A single cysteine sat at the edge of the site we were looking at, just ahead of a glycine-rich loop. It belonged to our target, a bacterial PTS EIIB type-2 domain-containing protein, and the binder was a helical miniprotein of 88 residues. However believable they sound, the structures and binding effects here were all computed, and none was measured.

The target sequence: MKDKVNILLVCGYGVGSSLLLKMTAEKQMVKYGINAEMKHTSAGEASGFSDWADIIAVNSKLADIVNEREFPGKHIIKIMNIMNGDEVGSAINNVVQEYYKDAIKR

The starting binder: SKPDALEKAILREIVDAVVEGGVEALDLLAEAIEKFDERTVDLLIDVVEDVIEDIENDPDADSKKNQNKLMKARVILKLAKKRKKKLQ

Co-folded model of the target and the binder:
């Protein structure tokens, strides 16, 4: 019964865009009351987090590079607009509500 | 390079969303810029300069909407250049 979710934020090949996606997600976890640990990484380094991650939120432009073969049994969320808090927050919350209910702080 | 081109395209999407969005998006990017490395800052400056040029060349550049976008883009550029100076 996992009461904390590990979320990997993946965007671009630099730390800049991935950091921004992570910061967007951080504000949303507070809003939804989700107990999460979050890390950001580049697309080229994402597979190294496979054992740690429960949820991978990835920029949709990188979906072909961040593939499900490298994240077996993990939830991959494709984000169209990484600045859209409502999109990022609702997508993560949908997974948490279904699979990680104990991580919700109510 | 190909990695730089992809990161610029993603940064362009971010800048476009920020200039079209509310103050919250701009504040978030401003906070992130303070943590960017020099490579990311250089790419961001290039992207923002392109955005400013595109808005200024728009036939409707004088519209209230485009002037607001231009103001936000210039703020982003100023913050990025300030960060670059700190990194040198």

That cysteine was Cys11. The binder's first helix lay along it and the neighboring loop, while its second helix faced the target helix running from Ser17 onward. A script chose the mutations, and each variant was built on, and compared with, the best design so far, the incumbent.

## Variant 1: lysine at 28

We began in the binder's second helix with p.Leu28Lys. The leucine had rested against the target's Leu20, Met23, Thr24, Lys27 and Met83. The calculation strongly disfavored the change and gave no reliable placement for the binder. Presumably a charge was unwelcome on this largely oily patch, particularly beside another lysine.

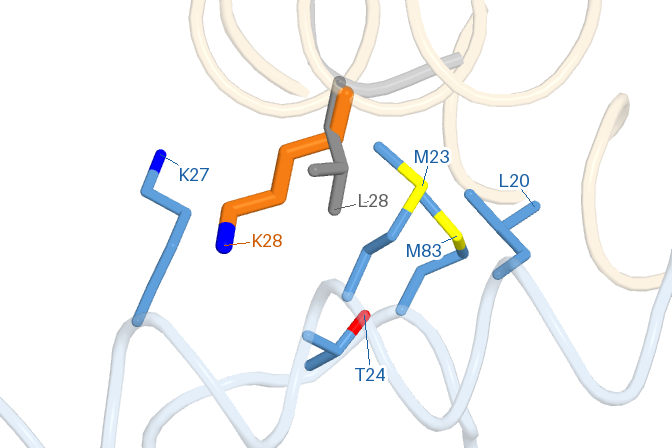
Here p.Leu28Lys is overlaid on the earlier pose, with the old side chain gray, the new one orange, and target Leu20, Met23, Thr24, Lys27 and Met83 blue. In every panel, a dashed line is a polar contact in that particular model; the text follows the consensus of the predictions, so the two can differ.

## Variant 2: glutamate at 10

In the first helix, p.Ile10Glu replaced an isoleucine that touched the target's Cys11. This was disfavored, and the binding geometry became uncertain. A carboxylate there would probably have given up water without finding a partner.

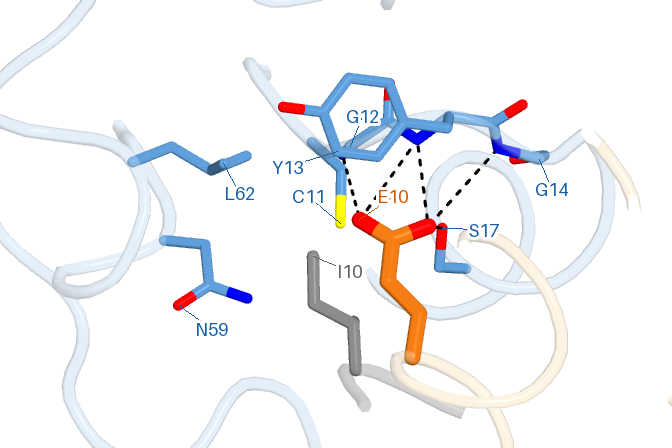
The mutation p.Ile10Glu is shown near target Cys11, Gly12, Tyr13, Gly14, Ser17, Asn59 and Leu62.

## Variant 3: tyrosine at 36

Next, p.Phe36Tyr added a hydroxyl to a binder loop residue that lay against the target's Gly16. The calculation had no real preference. The tyrosine hydrogen-bonded to the Gly16 backbone and reached Leu19, while binder Pro3 left target Tyr13. The new bond may only have repaid the cost of taking the hydroxyl out of water.

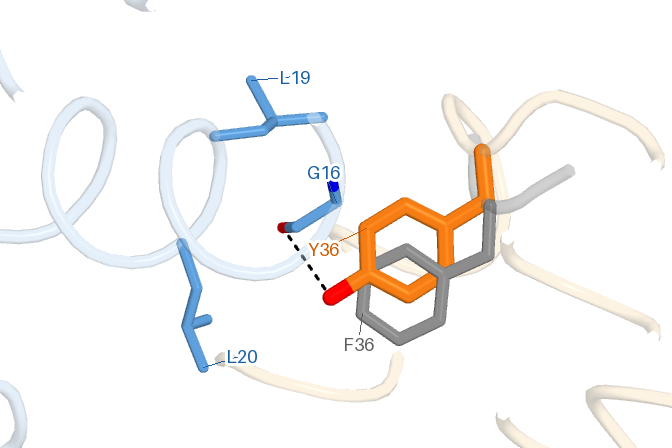
Target Gly16, Leu19 and Leu20 accompany p.Phe36Tyr.

## Variant 4: methionine at 29

The mutation p.Leu29Met altered a second-helix leucine that only grazed the target's Leu20. It was favored by the calculation and became the incumbent. Methionine settled onto Leu20, as did binder Ala32 and Phe36, although Leu28 let go of it and a few other contacts shifted. The longer, flexible side chain seemed to close a gap that leucine could not.

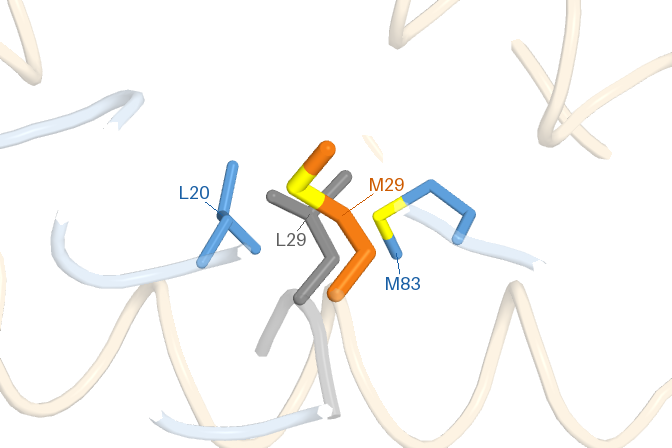
This view shows p.Leu29Met with target Leu20 and Met83.

## Variant 5: arginine at 31

With p.Glu31Arg, we reversed a second-helix charge. The glutamate had leaned on the target's Met23 and formed a salt bridge with Lys27. The result was a draw, so the incumbent stayed. Arginine lost the bridge and hardly met Met23, suggesting that this ion pair contributed little.

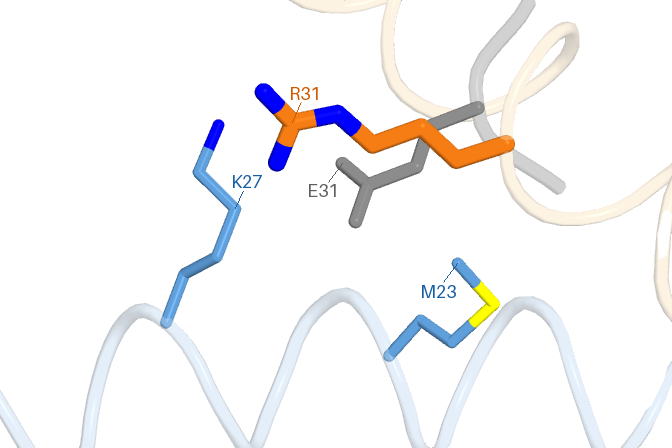
Target Met23 and Lys27 are drawn beside p.Glu31Arg.

## Variant 6: methionine at 14

Back on the first helix, p.Ile14Met changed a residue nestled among the target's Ser17, Leu20, Ile82 and Met83. The calculation came down heavily against it, and no trustworthy pose emerged. Methionine was still hydrophobic, so its extra length in a confined space was the likelier problem.

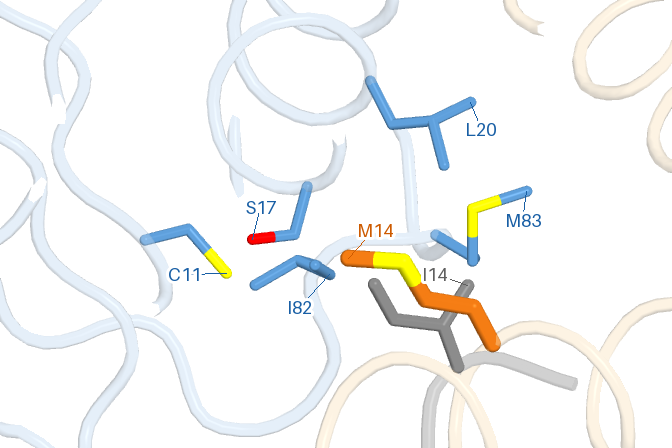
The mutation p.Ile14Met appears among target Cys11, Ser17, Leu20, Ile82 and Met83.

## Variant 7: serine at 28

Then came p.Leu28Ser, at a leucine that now touched the target's Met23, Thr24, Lys27 and Met83. It was strongly disfavored. Serine offered a hydrogen bond to Lys27 but abandoned the packing. As with lysine, a polar group apparently could not stand in for a compact hydrophobic one.

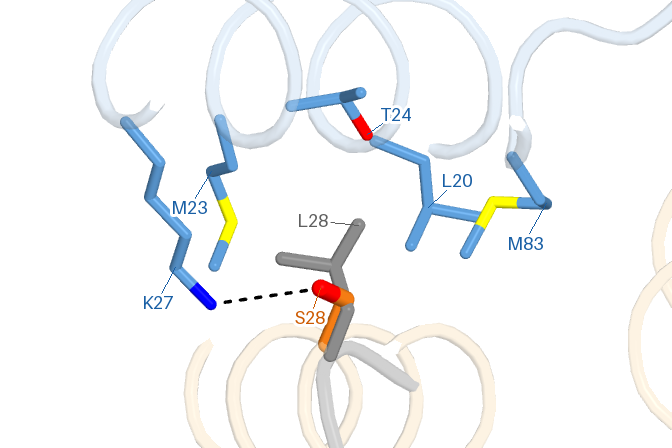
Target Leu20, Met23, Thr24, Lys27 and Met83 surround p.Leu28Ser.

## Variant 8: isoleucine at 28

The same leucine, with the same neighbors, was changed by p.Leu28Ile. The calculation favored this variant, and we carried it forward. Isoleucine kept Thr24, Lys27 and Met83 but dropped Met23. Meanwhile, binder Ala17 and Ala25 closed onto the target's Met83, and Lys35 onto its Leu19. Moving the branch point, with no change in hydrophobic character, may have let the helices seat more snugly.

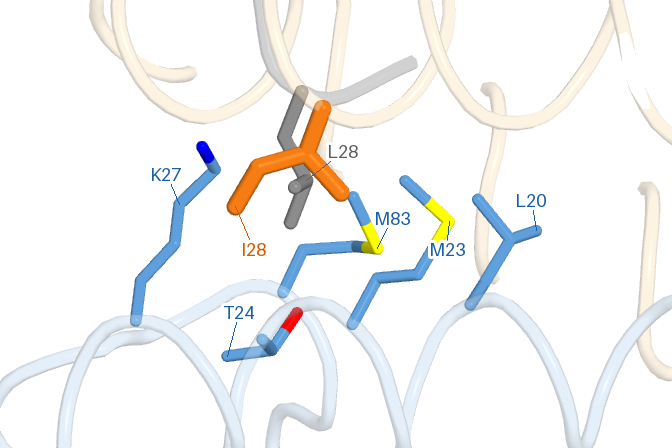
The mutation p.Leu28Ile is drawn with target Leu20, Met23, Thr24, Lys27 and Met83.

## Variant 9: aspartate at 40

On the third helix, p.Thr40Asp replaced a threonine that merely brushed the target's Gly16. The calculation was indifferent. Aspartate lay against Gly16 and hydrogen-bonded to its backbone, yet, as with the tyrosine at 36, bonding to this glycine brought no predicted gain in binding.

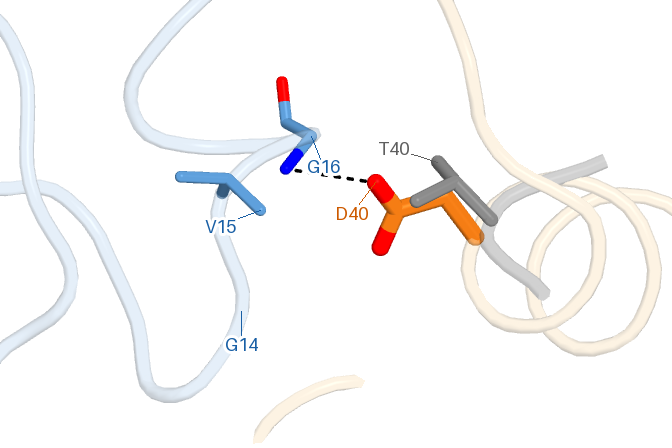
Target Gly14, Val15 and Gly16 are shown with p.Thr40Asp.

## Variant 10: methionine at 7

The mutation p.Glu7Met removed a first-helix glutamate that hydrogen-bonded to the backbone of target Tyr13, Gly14 and Ser17, and to the Ser17 side chain. It was sharply disfavored, leaving no dependable model of the complex. Loops like this one often cradle an anion with their backbone amides, and methionine had no carboxylate to offer.

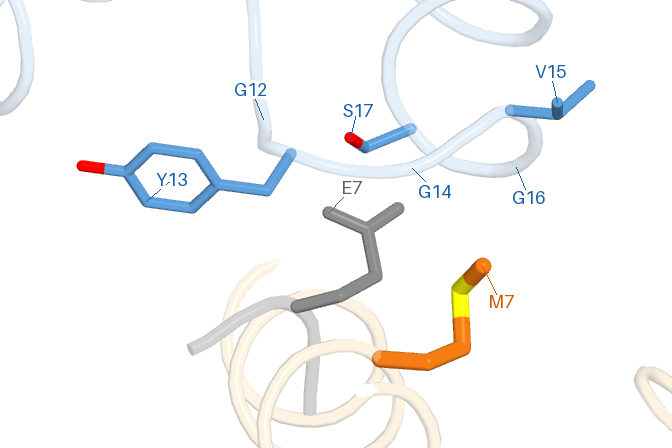
Here p.Glu7Met faces the target stretch from Gly12 to Ser17.

## Variant 11: leucine at 13

Farther along that helix, p.Glu13Leu replaced a glutamate that both lay against the target's Lys61 and paired with its charge. The calculation disfavored it. Leucine preserved the packing without the salt bridge, so this ion pair, unlike the one at 31, appeared to matter.

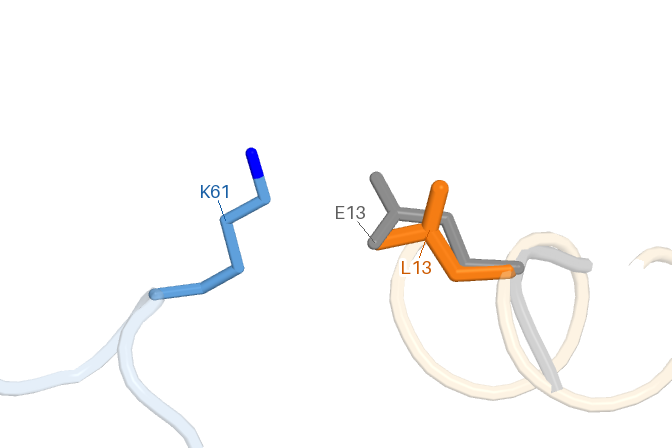
The mutation p.Glu13Leu is shown beside target Lys61.

## Variant 12: glutamine at 6

In p.Leu6Gln, a first-helix leucine resting on the target's Tyr13 became polar. This was neither favored nor disfavored. Glutamine rested on the same ring, so the contact did not seem to require a hydrocarbon side chain.

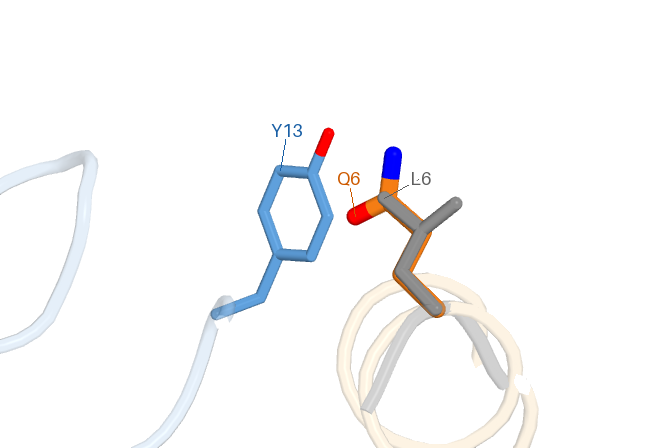
Target Tyr13 is drawn next to p.Leu6Gln.

## Variant 13: positions 13, 14 and 17

Three first-helix residues shrank together through p.Glu13Asp, p.Ile14Ala and p.Ala17Gly. Glu13 had paired with the target's Lys61, Ile14 had touched Ser17, Leu20, Ile82 and Met83, and Ala17 had touched Met83. The combination was favored by the calculation and took over as incumbent.

Asp13 retained the salt bridge and added a hydrogen bond from its backbone to the target's Asn81. Ala14 still met Ile82 and Met83, while Gly17 just skimmed Asn81. Elsewhere, binder Asp4 gained a hydrogen bond to target Tyr13, and Glu7 traded its Gly14 contacts for packing on Gly12 and Tyr13. Smaller side chains may have let the helix approach more closely, but no single mutation could take the credit.

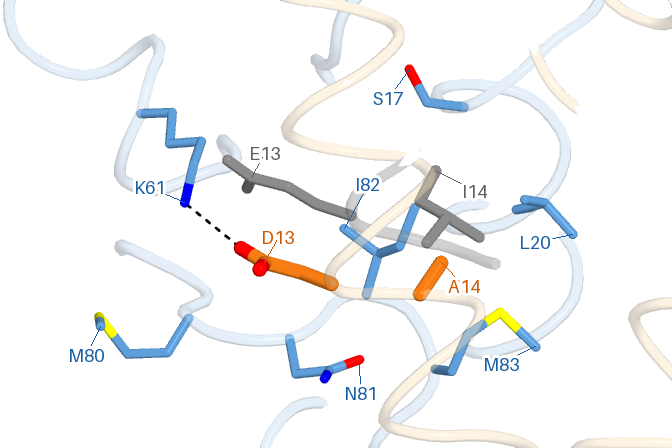
The mutations p.Ile14Ala and p.Glu13Asp appear with target Ser17, Leu20, Lys61 and Met80 through Met83.

## Variant 14: glutamine at 6 again

We saw p.Leu6Gln a second time, with the leucine now lying against the target's Leu62 instead of Tyr13. Once more the calculation found little to choose between them. Glutamine kept the Leu62 contact, so the position tolerated it in both settings.

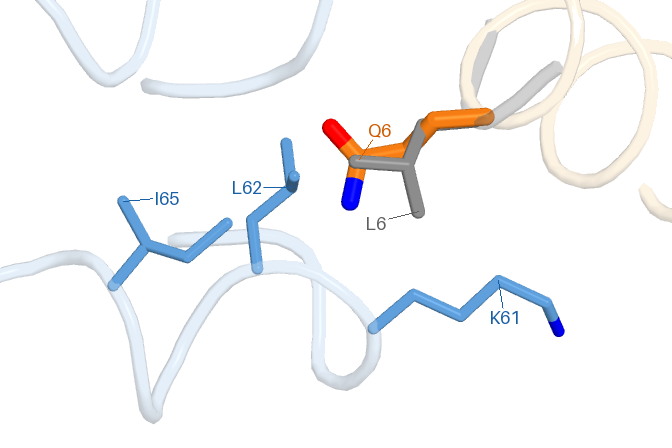
This view places p.Leu6Gln near target Lys61, Leu62 and Ile65.

## Variant 15: leucine at 25

The mutation p.Ala25Leu enlarged a second-helix alanine that was by then only lightly touching the target's Met83. It was disfavored by the calculation. Leucine did pack on Met83, but binder Asp4 and Glu7 both lost hydrogen bonds to target Tyr13. The added bulk may have tilted the binder, paying for a local contact with distant ones.

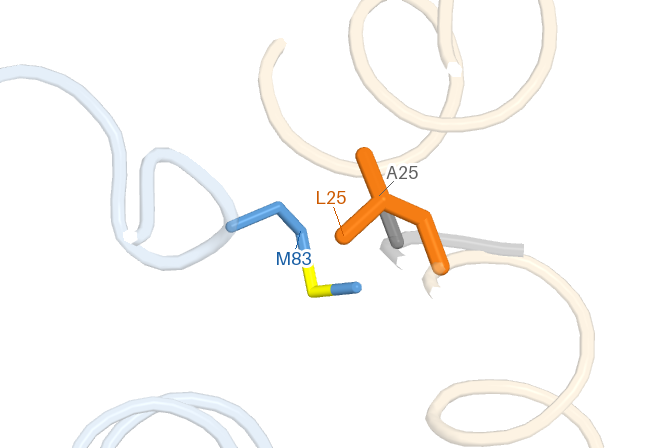
Target Met83 is shown alongside p.Ala25Leu.

## Variant 16: valine at 7

With p.Glu7Val, we returned to the glutamate that lay against the target's Gly12, Tyr13 and Ser17 and hydrogen-bonded to the latter two. The calculation disfavored it by a wide margin. Valine scarcely reached Tyr13, the bond from binder Asp4 disappeared, and Phe36 and Asp37 came off the target's Val15. Both a long and a short hydrophobic replacement had now fared badly, which pointed to the lost carboxylate.

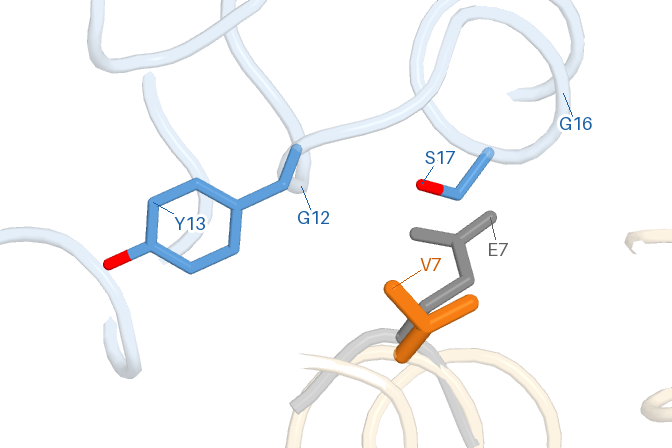
The mutation p.Glu7Val is drawn with target Gly12, Tyr13, Gly16 and Ser17.

## Variant 17: positions 14, 17 and 25

This variant combined p.Ala14Val, p.Gly17Ala and p.Ala25Asn. Ala14 had sat against the target's Ile82 and Met83, while Gly17 and Ala25 had only skimmed Asn81 and Met83, respectively. Together they were heavily disfavored.

Val14 added a contact with Leu20, Ala17 brushed Asn81 and Met83, and Asn25 packed on Met83. At the target's loop, however, binder Asp4 lost its bond and Glu7 its packing on Gly12 and Tyr13. Crowding near Met83 was a reasonable explanation, though the blame could not be divided among the three.

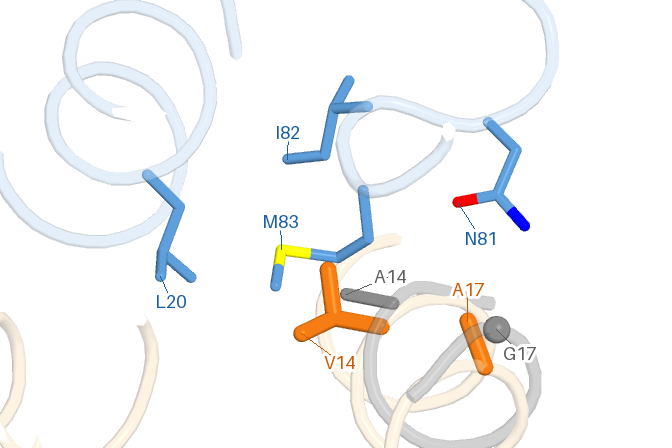
Target Leu20, Asn81, Ile82 and Met83 are shown with p.Ala14Val and p.Gly17Ala.

## Variant 18: asparagine at 37

In the binder's loop, p.Asp37Asn neutralized an aspartate lying against the target's Val15. The calculation treated the two about equally. Asparagine held the same contact, and binder Thr40 gained a hydrogen bond to the Val15 backbone. The charge seemed dispensable here.

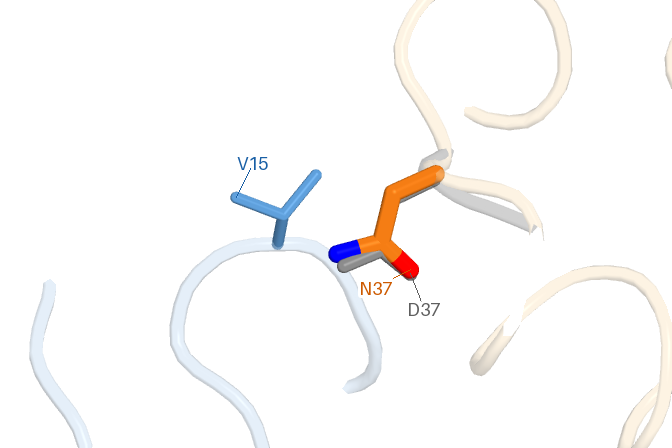
The mutation p.Asp37Asn appears beside target Val15.

## Variant 19: glycine at 9

The mutation p.Ala9Gly took away a first-helix methyl group that touched the target's Lys61. This change was disfavored. Glycine made only faint contact with Lys61, and binder Asp4 and Glu7 lost hydrogen bonds to target Tyr13. The missing packing could have been responsible, as could glycine's tendency to loosen a helix.

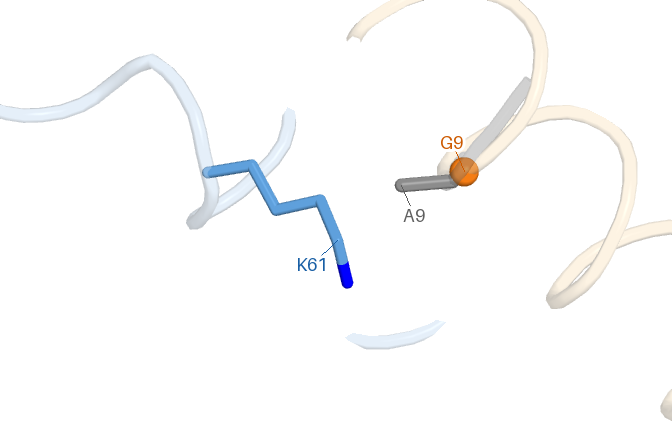
Target Lys61 is drawn with p.Ala9Gly.

## What the target asked for

The best design was variant 13, which carried p.Glu13Asp, p.Ile14Ala, p.Ala17Gly, p.Leu28Ile and p.Leu29Met. The calculation favored it greatly over the starting binder and modelled its interface with confidence.

Its sequence: SKPDALEKAILRDAVDGVVEGGVEALDIMAEAIEKFDERTVDLLIDVVEDVIEDIENDPDADSKKNQNKLMKARVILKLAKKRKKKLQ

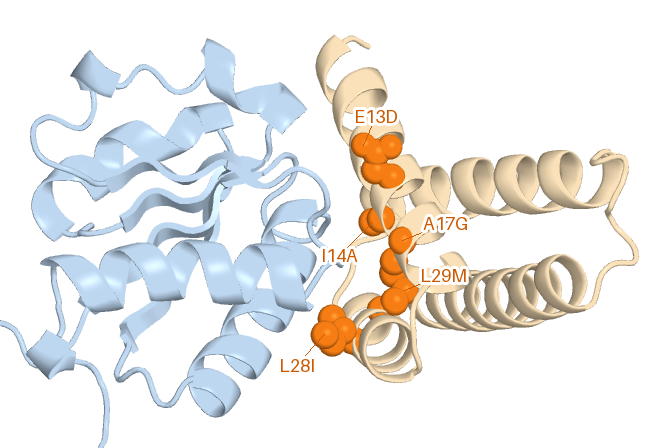
The whole final complex shows the target in pale blue and the binder in pale orange, with side chains that differ from the start as orange spheres.

So what did the predictions favor? First, they favored acids in two particular places: glutamate at binder position 7, bonded into the loop leading to the target's Ser17, and an acidic residue at 13, facing Lys61. Between them, isoleucine at 10 covered the target's Cys11, Asn59 and Leu62, and alanine at 9 was preferred to glycine.

Second, they favored well-fitted hydrophobic side chains on the patch formed by the target's Leu20, Met23 and Met83, with isoleucine at binder position 28 and methionine at 29. Near Ile82 and Met83, they leaned toward small residues at 14, 17 and 25, although the evidence for alanine at 14 and glycine at 17 came from combined mutations.

Positions 6, 31, 36, 37 and 40 tolerated the substitutions tried, and extra hydrogen bonds to the target's Val15 or Gly16 brought no predicted benefit. The things to avoid were losing either key acid, putting a charge at 10 or a polar side chain at 28, and adding bulk around Met83, where new contacts repeatedly came with a poorer modelled hold on the target's loop.